The target is a cystatin domain-containing protein from Phlebotominae.

Target sequence: MSSPSAPPSEQGIPGGHKHFQHEADEKFLALIEEQRENINGLVGGKFKLKKIVHVTKQVVSGILYHITAEFEGENQPAKFTFKLIDKPWDQPQERVFEHQRVE

Starting nanobody, numbered sequentially along the chain: QVQLVESGGGLVQAGGSLRLSCAASGFTGSIDLVHWYRQAPGKEREWVAAIYMDDGTTHYADSVKGRFTISRDNAKNTVYLQMNSLKPEDTAVYYCNVYAETDPDYLESYWGQGTQVTVSA

Predicted structure:
Amino acid sequence: MSSPSAPPSEQGIPGGHKHFQHEADEKFLALIEEQRENINGLVGGKFKLKKIVHVTKQVVSGILYHITAEFEGENQPAKFTFKLIDKPWDQPQERVFEHQRVE
Amino acid sequence: QVQLVESGGGLVQAGGSLRLSCAASGFTGSIDLVHWYRQAPGKEREWVAAIYMDDGTTHYADSVKGRFTISRDNAKNTVYLQMNSLKPEDTAVYYCNVYAETDPDYLESYWGQGTQVTVSA
Repeated sequence: MSSPSAPPSEQGIPGGHKHFQHEADEKFLALIEEQRENINGLVGGKFKLKKIVHVTKQVVSGILYHITAEFEGENQPAKFTFKLIDKPWDQPQERVFEHQRVE
Repeated sequence: QVQLVESGGGLVQAGGSLRLSCAASGFTGSIDLVHWYRQAPGKEREWVAAIYMDDGTTHYADSVKGRFTISRDNAKNTVYLQMNSLKPEDTAVYYCNVYAETDPDYLESYWGQGTQVTVSA
């Protein structure tokens, strides 16, 4: 087992992780729908996003969302974390990245 | 209790200037990032500019660079958009969008009601 460490980008950024009420946020929900295919592709294509479980935000260069979500799969559901960056002044190569299965 | 009030919109001829304000009140925590968006009739909202309230870092859409300036007054929790050299295509309702820490563990976004800017030829 490798030593645990947080990703460098999260620990080196002021403002820390904060929760928010994602279900009522129209901008966030639209961003999820825009990125739905990329999200499904990130986690391997055999899973499809079903439900956002919870989300935290960081104020970085833009807003960095740290998302935990349930995905439906062929045999059983899975839960993944992944990141999504909202940065209107830039066009990042990947808006969704750094997935990890957590159930 | 939380309020965002945009003001300063109006009718102006092309080449003119307007200064918009977004005044925030009732917030219990810090305001971190403020955007201006605009929306013309029948179109989707378009991002215009952003400012970080702590260090004043700014960003602009290409369509407004050199003409618009976003600024802040932290003592008043107010953000301004100085709009110079206005063009008819700048006609829109302008909205502020504020990311604020409403308690120690939460960051929420809020929208104002909008202020109309109309630029005539």

Every structure here is computed, and every binding outcome is inferred from those models rather than measured.

With Y99E/E101D, predicted binding comes out much stronger than for the starting nanobody. Both mutations are in CDR3. The binder's Tyr99 hydrogen-bonds to target Lys27 and rests against Lys57 and Ile63, whereas Glu99 forms salt bridges with both lysines and still touches Ile63. Asp101 keeps the salt bridge that Glu101 makes with target Lys18. Placing an acid by two lysines is the likely benefit, despite some lost contacts elsewhere, but neither mutation is tested alone. This variant becomes the parent.

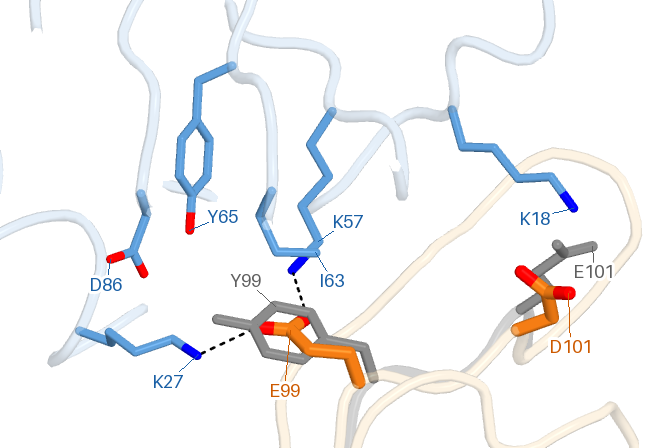
Y99E/E101D, with old side chains in gray, new ones in orange, and target residues including Lys18, Lys27, Lys57 and Ile63 in blue. Throughout, dashed lines are the polar contacts of just the one model drawn; some don't hold up in repeat predictions, and the text doesn't count them.

The Y52I/H59M variant is predicted to bind far worse than the parent. In the parent's CDR2, Tyr52 and His59 both lie against target Trp89, and Tyr52 also hydrogen-bonds to the backbone of target Val60 and Gly62. The variant has no reliable docked structure. Two flat rings may suit the tryptophan better than aliphatic side chains do, though either mutation could be responsible. Neither is kept.

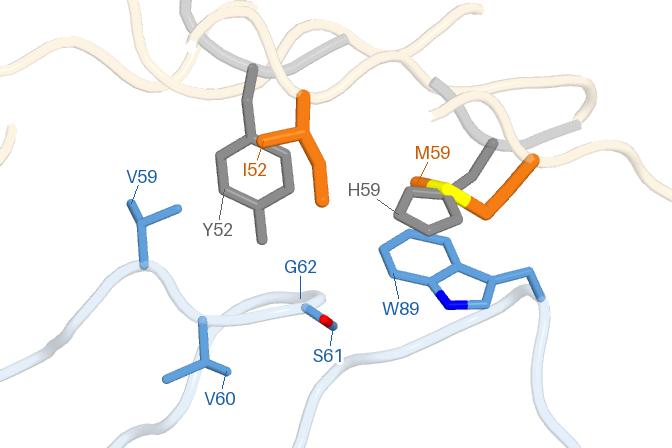
Y52I/H59M beside target Val59, Val60, Gly62 and Trp89.

S109D yields a binder that is expected to grip the target more firmly than the parent does. Ser109 in CDR3 only grazes target Asp25, Lys27 and Lys57, while Asp109 makes a salt bridge with Lys57. The binder's Asp101 and Glu108 also settle against target Lys18 and Gln21, respectively. The new carboxylate sits close to the negative target Asp25, but the gains apparently outweigh that repulsion. The parent now carries Y99E/E101D/S109D.

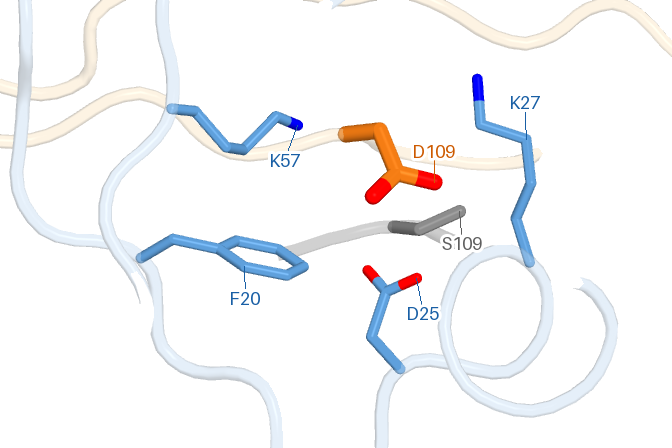
S109D among target Phe20, Asp25, Lys27 and Lys57.

Once Y106F is made, the modelled interaction stays about as strong as the parent's. Either ring at this CDR3 position lies against target His19 and Gln21. Phenylalanine is tyrosine without the hydroxyl, so that group seems to add little here. With nothing gained, the parent keeps Tyr106.

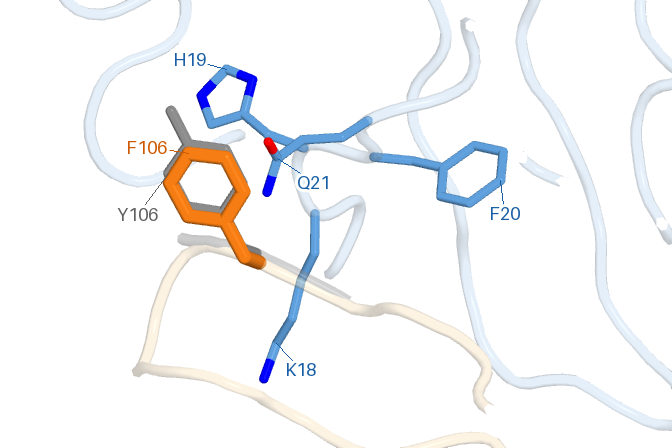
Y106F alongside target Lys18, His19, Phe20 and Gln21.

Y52F/D109S appears to impair binding in the prediction. The binder's Phe52 touches target Val59, Ser61 and Trp89, but has no hydroxyl to hydrogen-bond with the target backbone. Meanwhile, returning to Ser109 gives up the salt bridge to target Lys57. Since that undoes the previous improvement, it could account for the drop without any harm from Y52F. The parent stays.

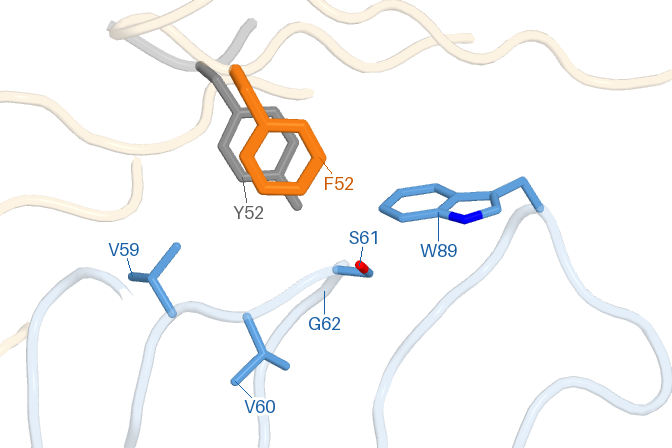
The Y52F mutation with target Val59, Val60, Ser61, Gly62 and Trp89.

With L107G, computed binding is far weaker than for the parent. Leu107 in CDR3 nestles against target Lys18, Lys57, Gln58 and Val59, while its backbone hydrogen-bonds to that of target His19. The glycine variant cannot be placed on the target with confidence. Removing the side chain probably leaves a gap and loosens the loop just where the two backbones pair, and Leu107 is retained.

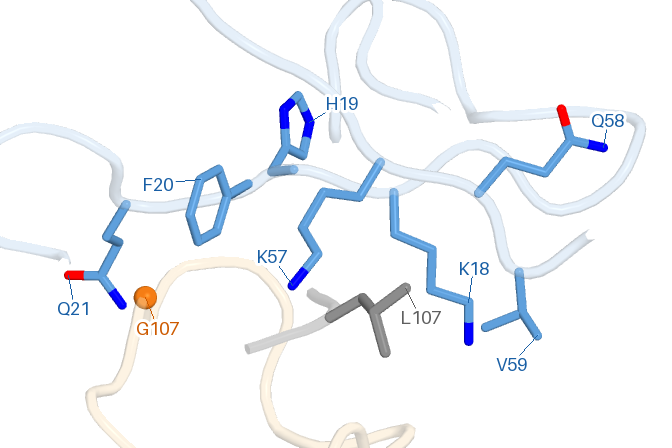
L107G laid onto the parent's pose, with target Lys18, His19, Lys57, Gln58 and Val59.

Set against the parent, the D109T variant is predicted to bind much worse. Thr109 hydrogen-bonds to target Asp25 and Lys57 and sits against Asp25, so the like-charge pairing disappears along with the salt bridge. As with serine, the result suggests that the charge near Lys57 matters. The contacts don't explain why the loss is so large with threonine. Asp109 stays.

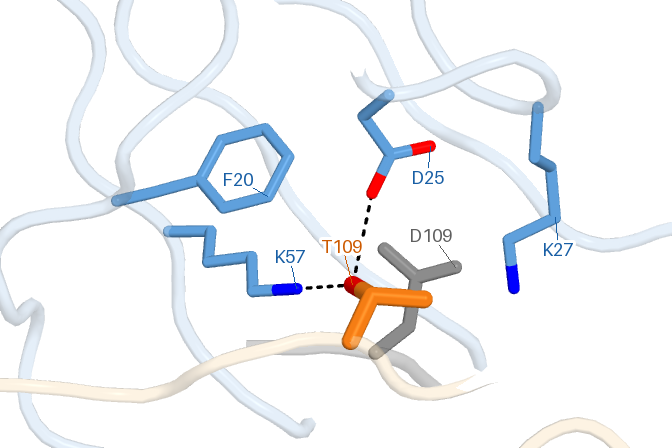
D109T near target Phe20, Asp25, Lys27 and Lys57.

N97Y gives a binder whose predicted hold on the target is far weaker than the parent's. Asn97, at the start of CDR3, touches target Lys27 and hydrogen-bonds to it. No dependable complex emerges with tyrosine. A plausible reading is that the large ring crowds a lysine already surrounded by the binder's Tyr37, Glu99 and Trp111. The mutation is dropped.

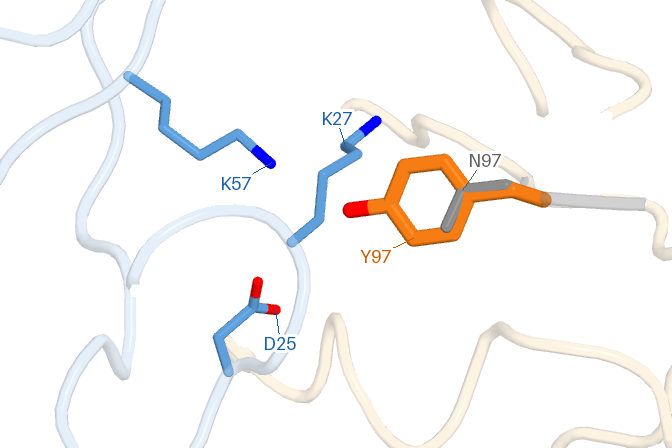
N97Y superimposed on the parent's pose, with target Asp25, Lys27 and Lys57.

Once D32G/E99D is made, the modelled interaction is badly undermined. Asp32 in CDR1 leans on target Val59, and Gly32 makes no consistent contact. Asp99 keeps the salt bridges to target Lys27 and Lys57 as well as the contact with Ile63. The cost could come from the lost Val59 contact, a more flexible CDR1 or the shorter reach of aspartate, and this pair cannot separate them. The parent is unchanged.

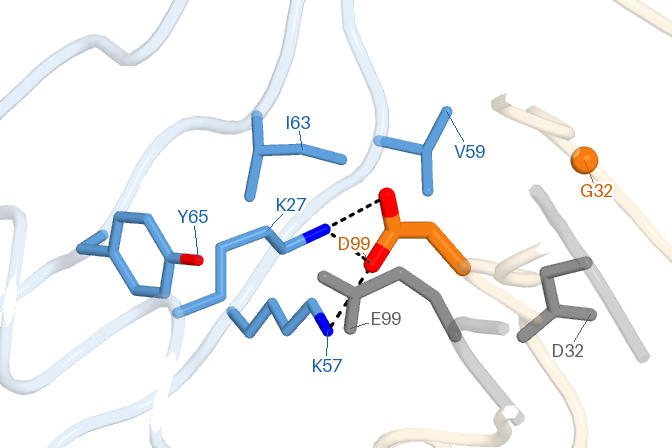
D32G/E99D with target Lys27, Lys57, Val59 and Ile63.

E99L/D105T appears to impair predicted binding severely. Leu99 makes hydrophobic contact with target Val59 and Ile63 but cannot form either of Glu99's salt bridges. The binder's Tyr37 and Asn97 also lose their packing against target Lys27, although Asp109 picks up a salt bridge to it. Thr105 in CDR3 keeps Asp105's backbone hydrogen bond to target His19. The lost charge at position 99 is the more obvious suspect, but D105T may contribute. Neither is carried forward.

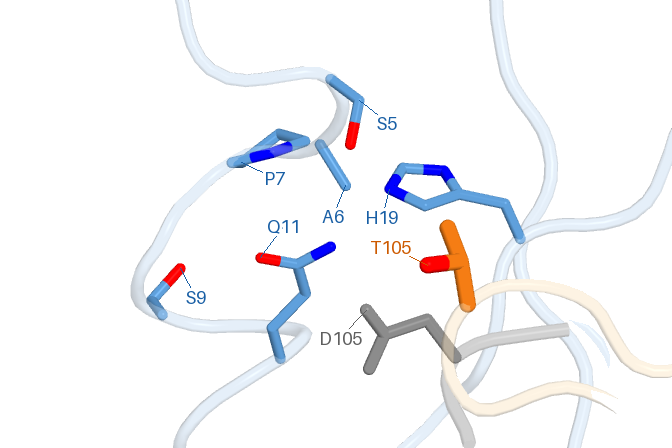
The D105T mutation near target Pro7, Ser9, Gln11 and His19.

With L107Q, binding is computed to be much weaker than for the parent, and no trustworthy bound arrangement is found. Glutamine offers similar bulk, but brings a polar amide to the spot where Leu107 meets target Val59 and its neighbours. Together with the glycine result, this suggests that the site needs a side chain that is both sizeable and hydrophobic. Leu107 stays.

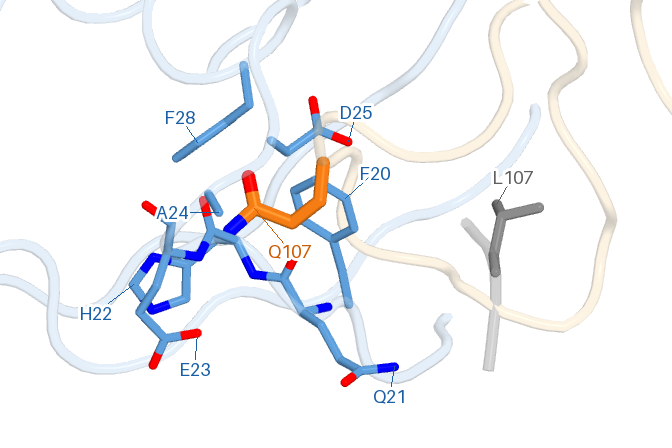
L107Q laid onto the parent's pose, with target Phe20, Gln21, Asp25 and Phe28.

The Y52F/Y106F variant is judged about equal to the parent in predicted binding. Phe106 again lies against target His19 and Gln21. Phe52 loses the hydrogen bonds to the target backbone but touches Ser61 and Trp89. The ring at position 52 therefore seems sufficient without its hydroxyl, which points to D109S as the cause of the earlier Y52F/D109S loss. The parent keeps both tyrosines.

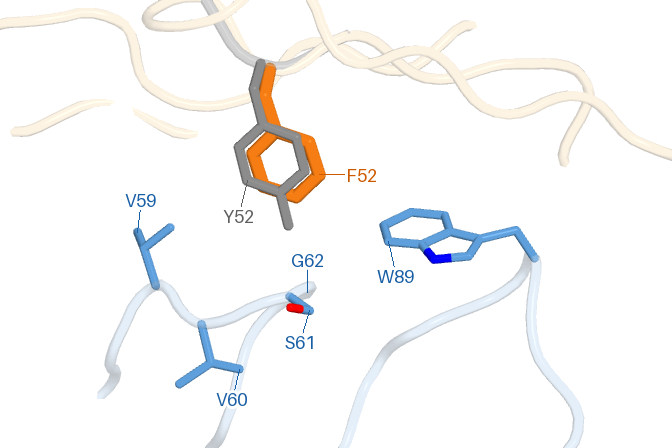
Y52F beside target Val60, Ser61, Gly62 and Trp89.

H59Y/D105T yields a binder expected to grip far less firmly than the parent. The binder's His59 normally touches target Trp89, and Asp105 pairs through its backbone with target His19. The variant's placement is too uncertain to show what happens to either contact. Thr105 preserves the backbone bond in E99L/D105T, so suspicion leans toward H59Y, though this pair does not isolate it. Both are discarded.

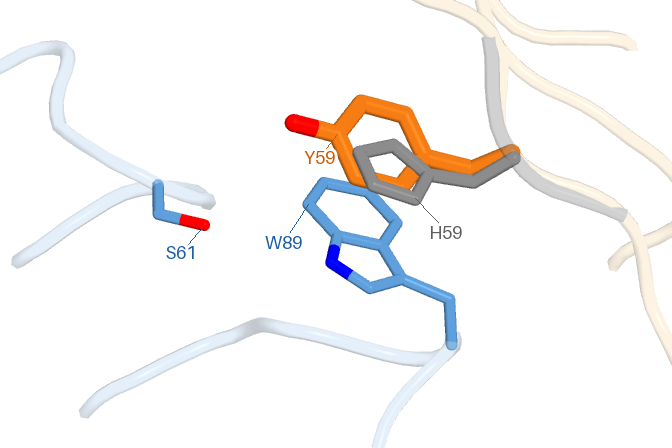
H59Y overlaid on the parent's pose, with target Ser61 and Trp89.

Once E99P is made, the predicted interaction is greatly weakened, leaving no convincing model of the complex. Proline has no charge to replace Glu99's salt bridges with target Lys27 and Lys57. It also restricts the backbone and lacks an amide hydrogen, which may distort the base of CDR3. The parent keeps Glu99.

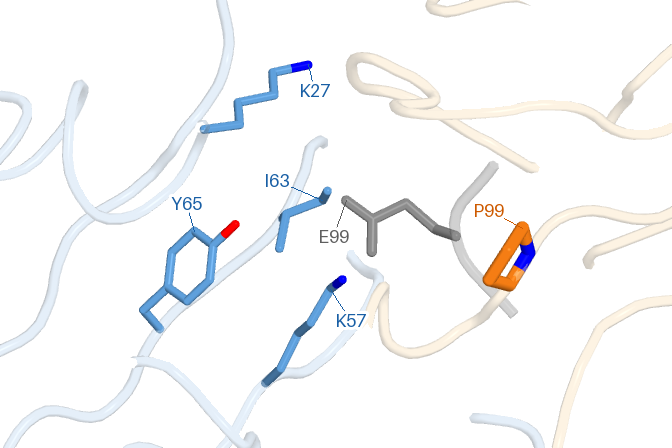
E99P with target Lys27, Lys57, Ile63 and Tyr65.

H59Y alone appears to impair binding heavily in the prediction, again without a reliable docking. This mutation is thus enough to cause a large loss without D105T. Tyrosine is aromatic too, so having a ring next to target Trp89 is evidently insufficient. The smaller size or particular polarity of His59 may be what fits, and it stays.

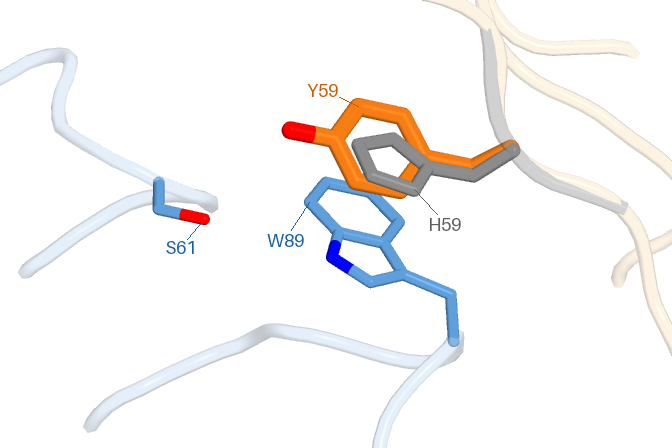
H59Y laid onto the parent's pose, next to target Ser61 and Trp89.

With E99W, modelled binding comes out far weaker than for the parent, and the binder has no well-defined position on the target. Tryptophan cannot form salt bridges with target Lys27 and Lys57, and its bulk may be hard to accommodate beside Ile63. The mutation is not kept.

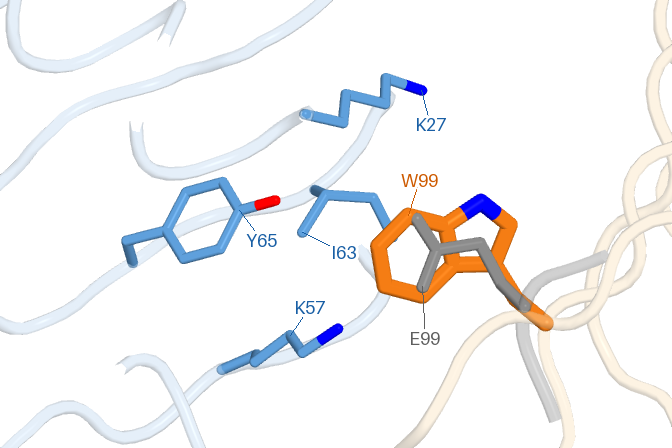
E99W among target Lys27, Lys57, Ile63 and Tyr65.

The best design overall is Y99E/E101D/S109D, which has a confidently modelled interface and is predicted to bind far better than the starting nanobody.

Its sequence is: QVQLVESGGGLVQAGGSLRLSCAASGFTGSIDLVHWYRQAPGKEREWVAAIYMDDGTTHYADSVKGRFTISRDNAKNTVYLQMNSLKPEDTAVYYCNVEADTDPDYLEDYWGQGTQVTVSA

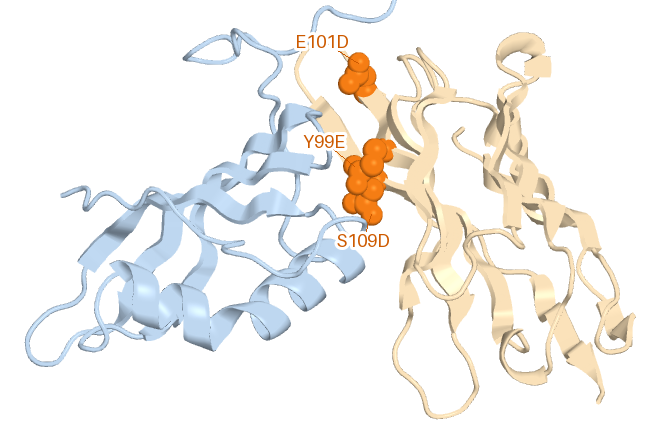
The whole final complex, with the target in pale blue, the binder in pale orange and the Y99E/E101D/S109D side chains as orange spheres.

Against this target, the predictions favor an acidic CDR3 matched to the target's lysines. The binder's Glu99 bridges Lys27 and Lys57, Asp109 adds a salt bridge to Lys57 despite the nearby target Asp25, and Asp101 pairs with Lys18. They also favor hydrophobic Leu107 where CDR3 pairs with the backbone of target His19, small polar Asn97 beside target Lys27, and His59 against target Trp89. Binder positions 52 and 106 accept either tyrosine or phenylalanine.

The changes to avoid, according to the models, are serine or threonine at binder position 109, proline or tryptophan at 99, glycine or glutamine at 107, and tyrosine at 59 or 97. Y52I, H59M, D32G, E99D, E99L and D105T occur only in pairs with much weaker predicted binding, so they deserve caution even though their individual effects are unknown.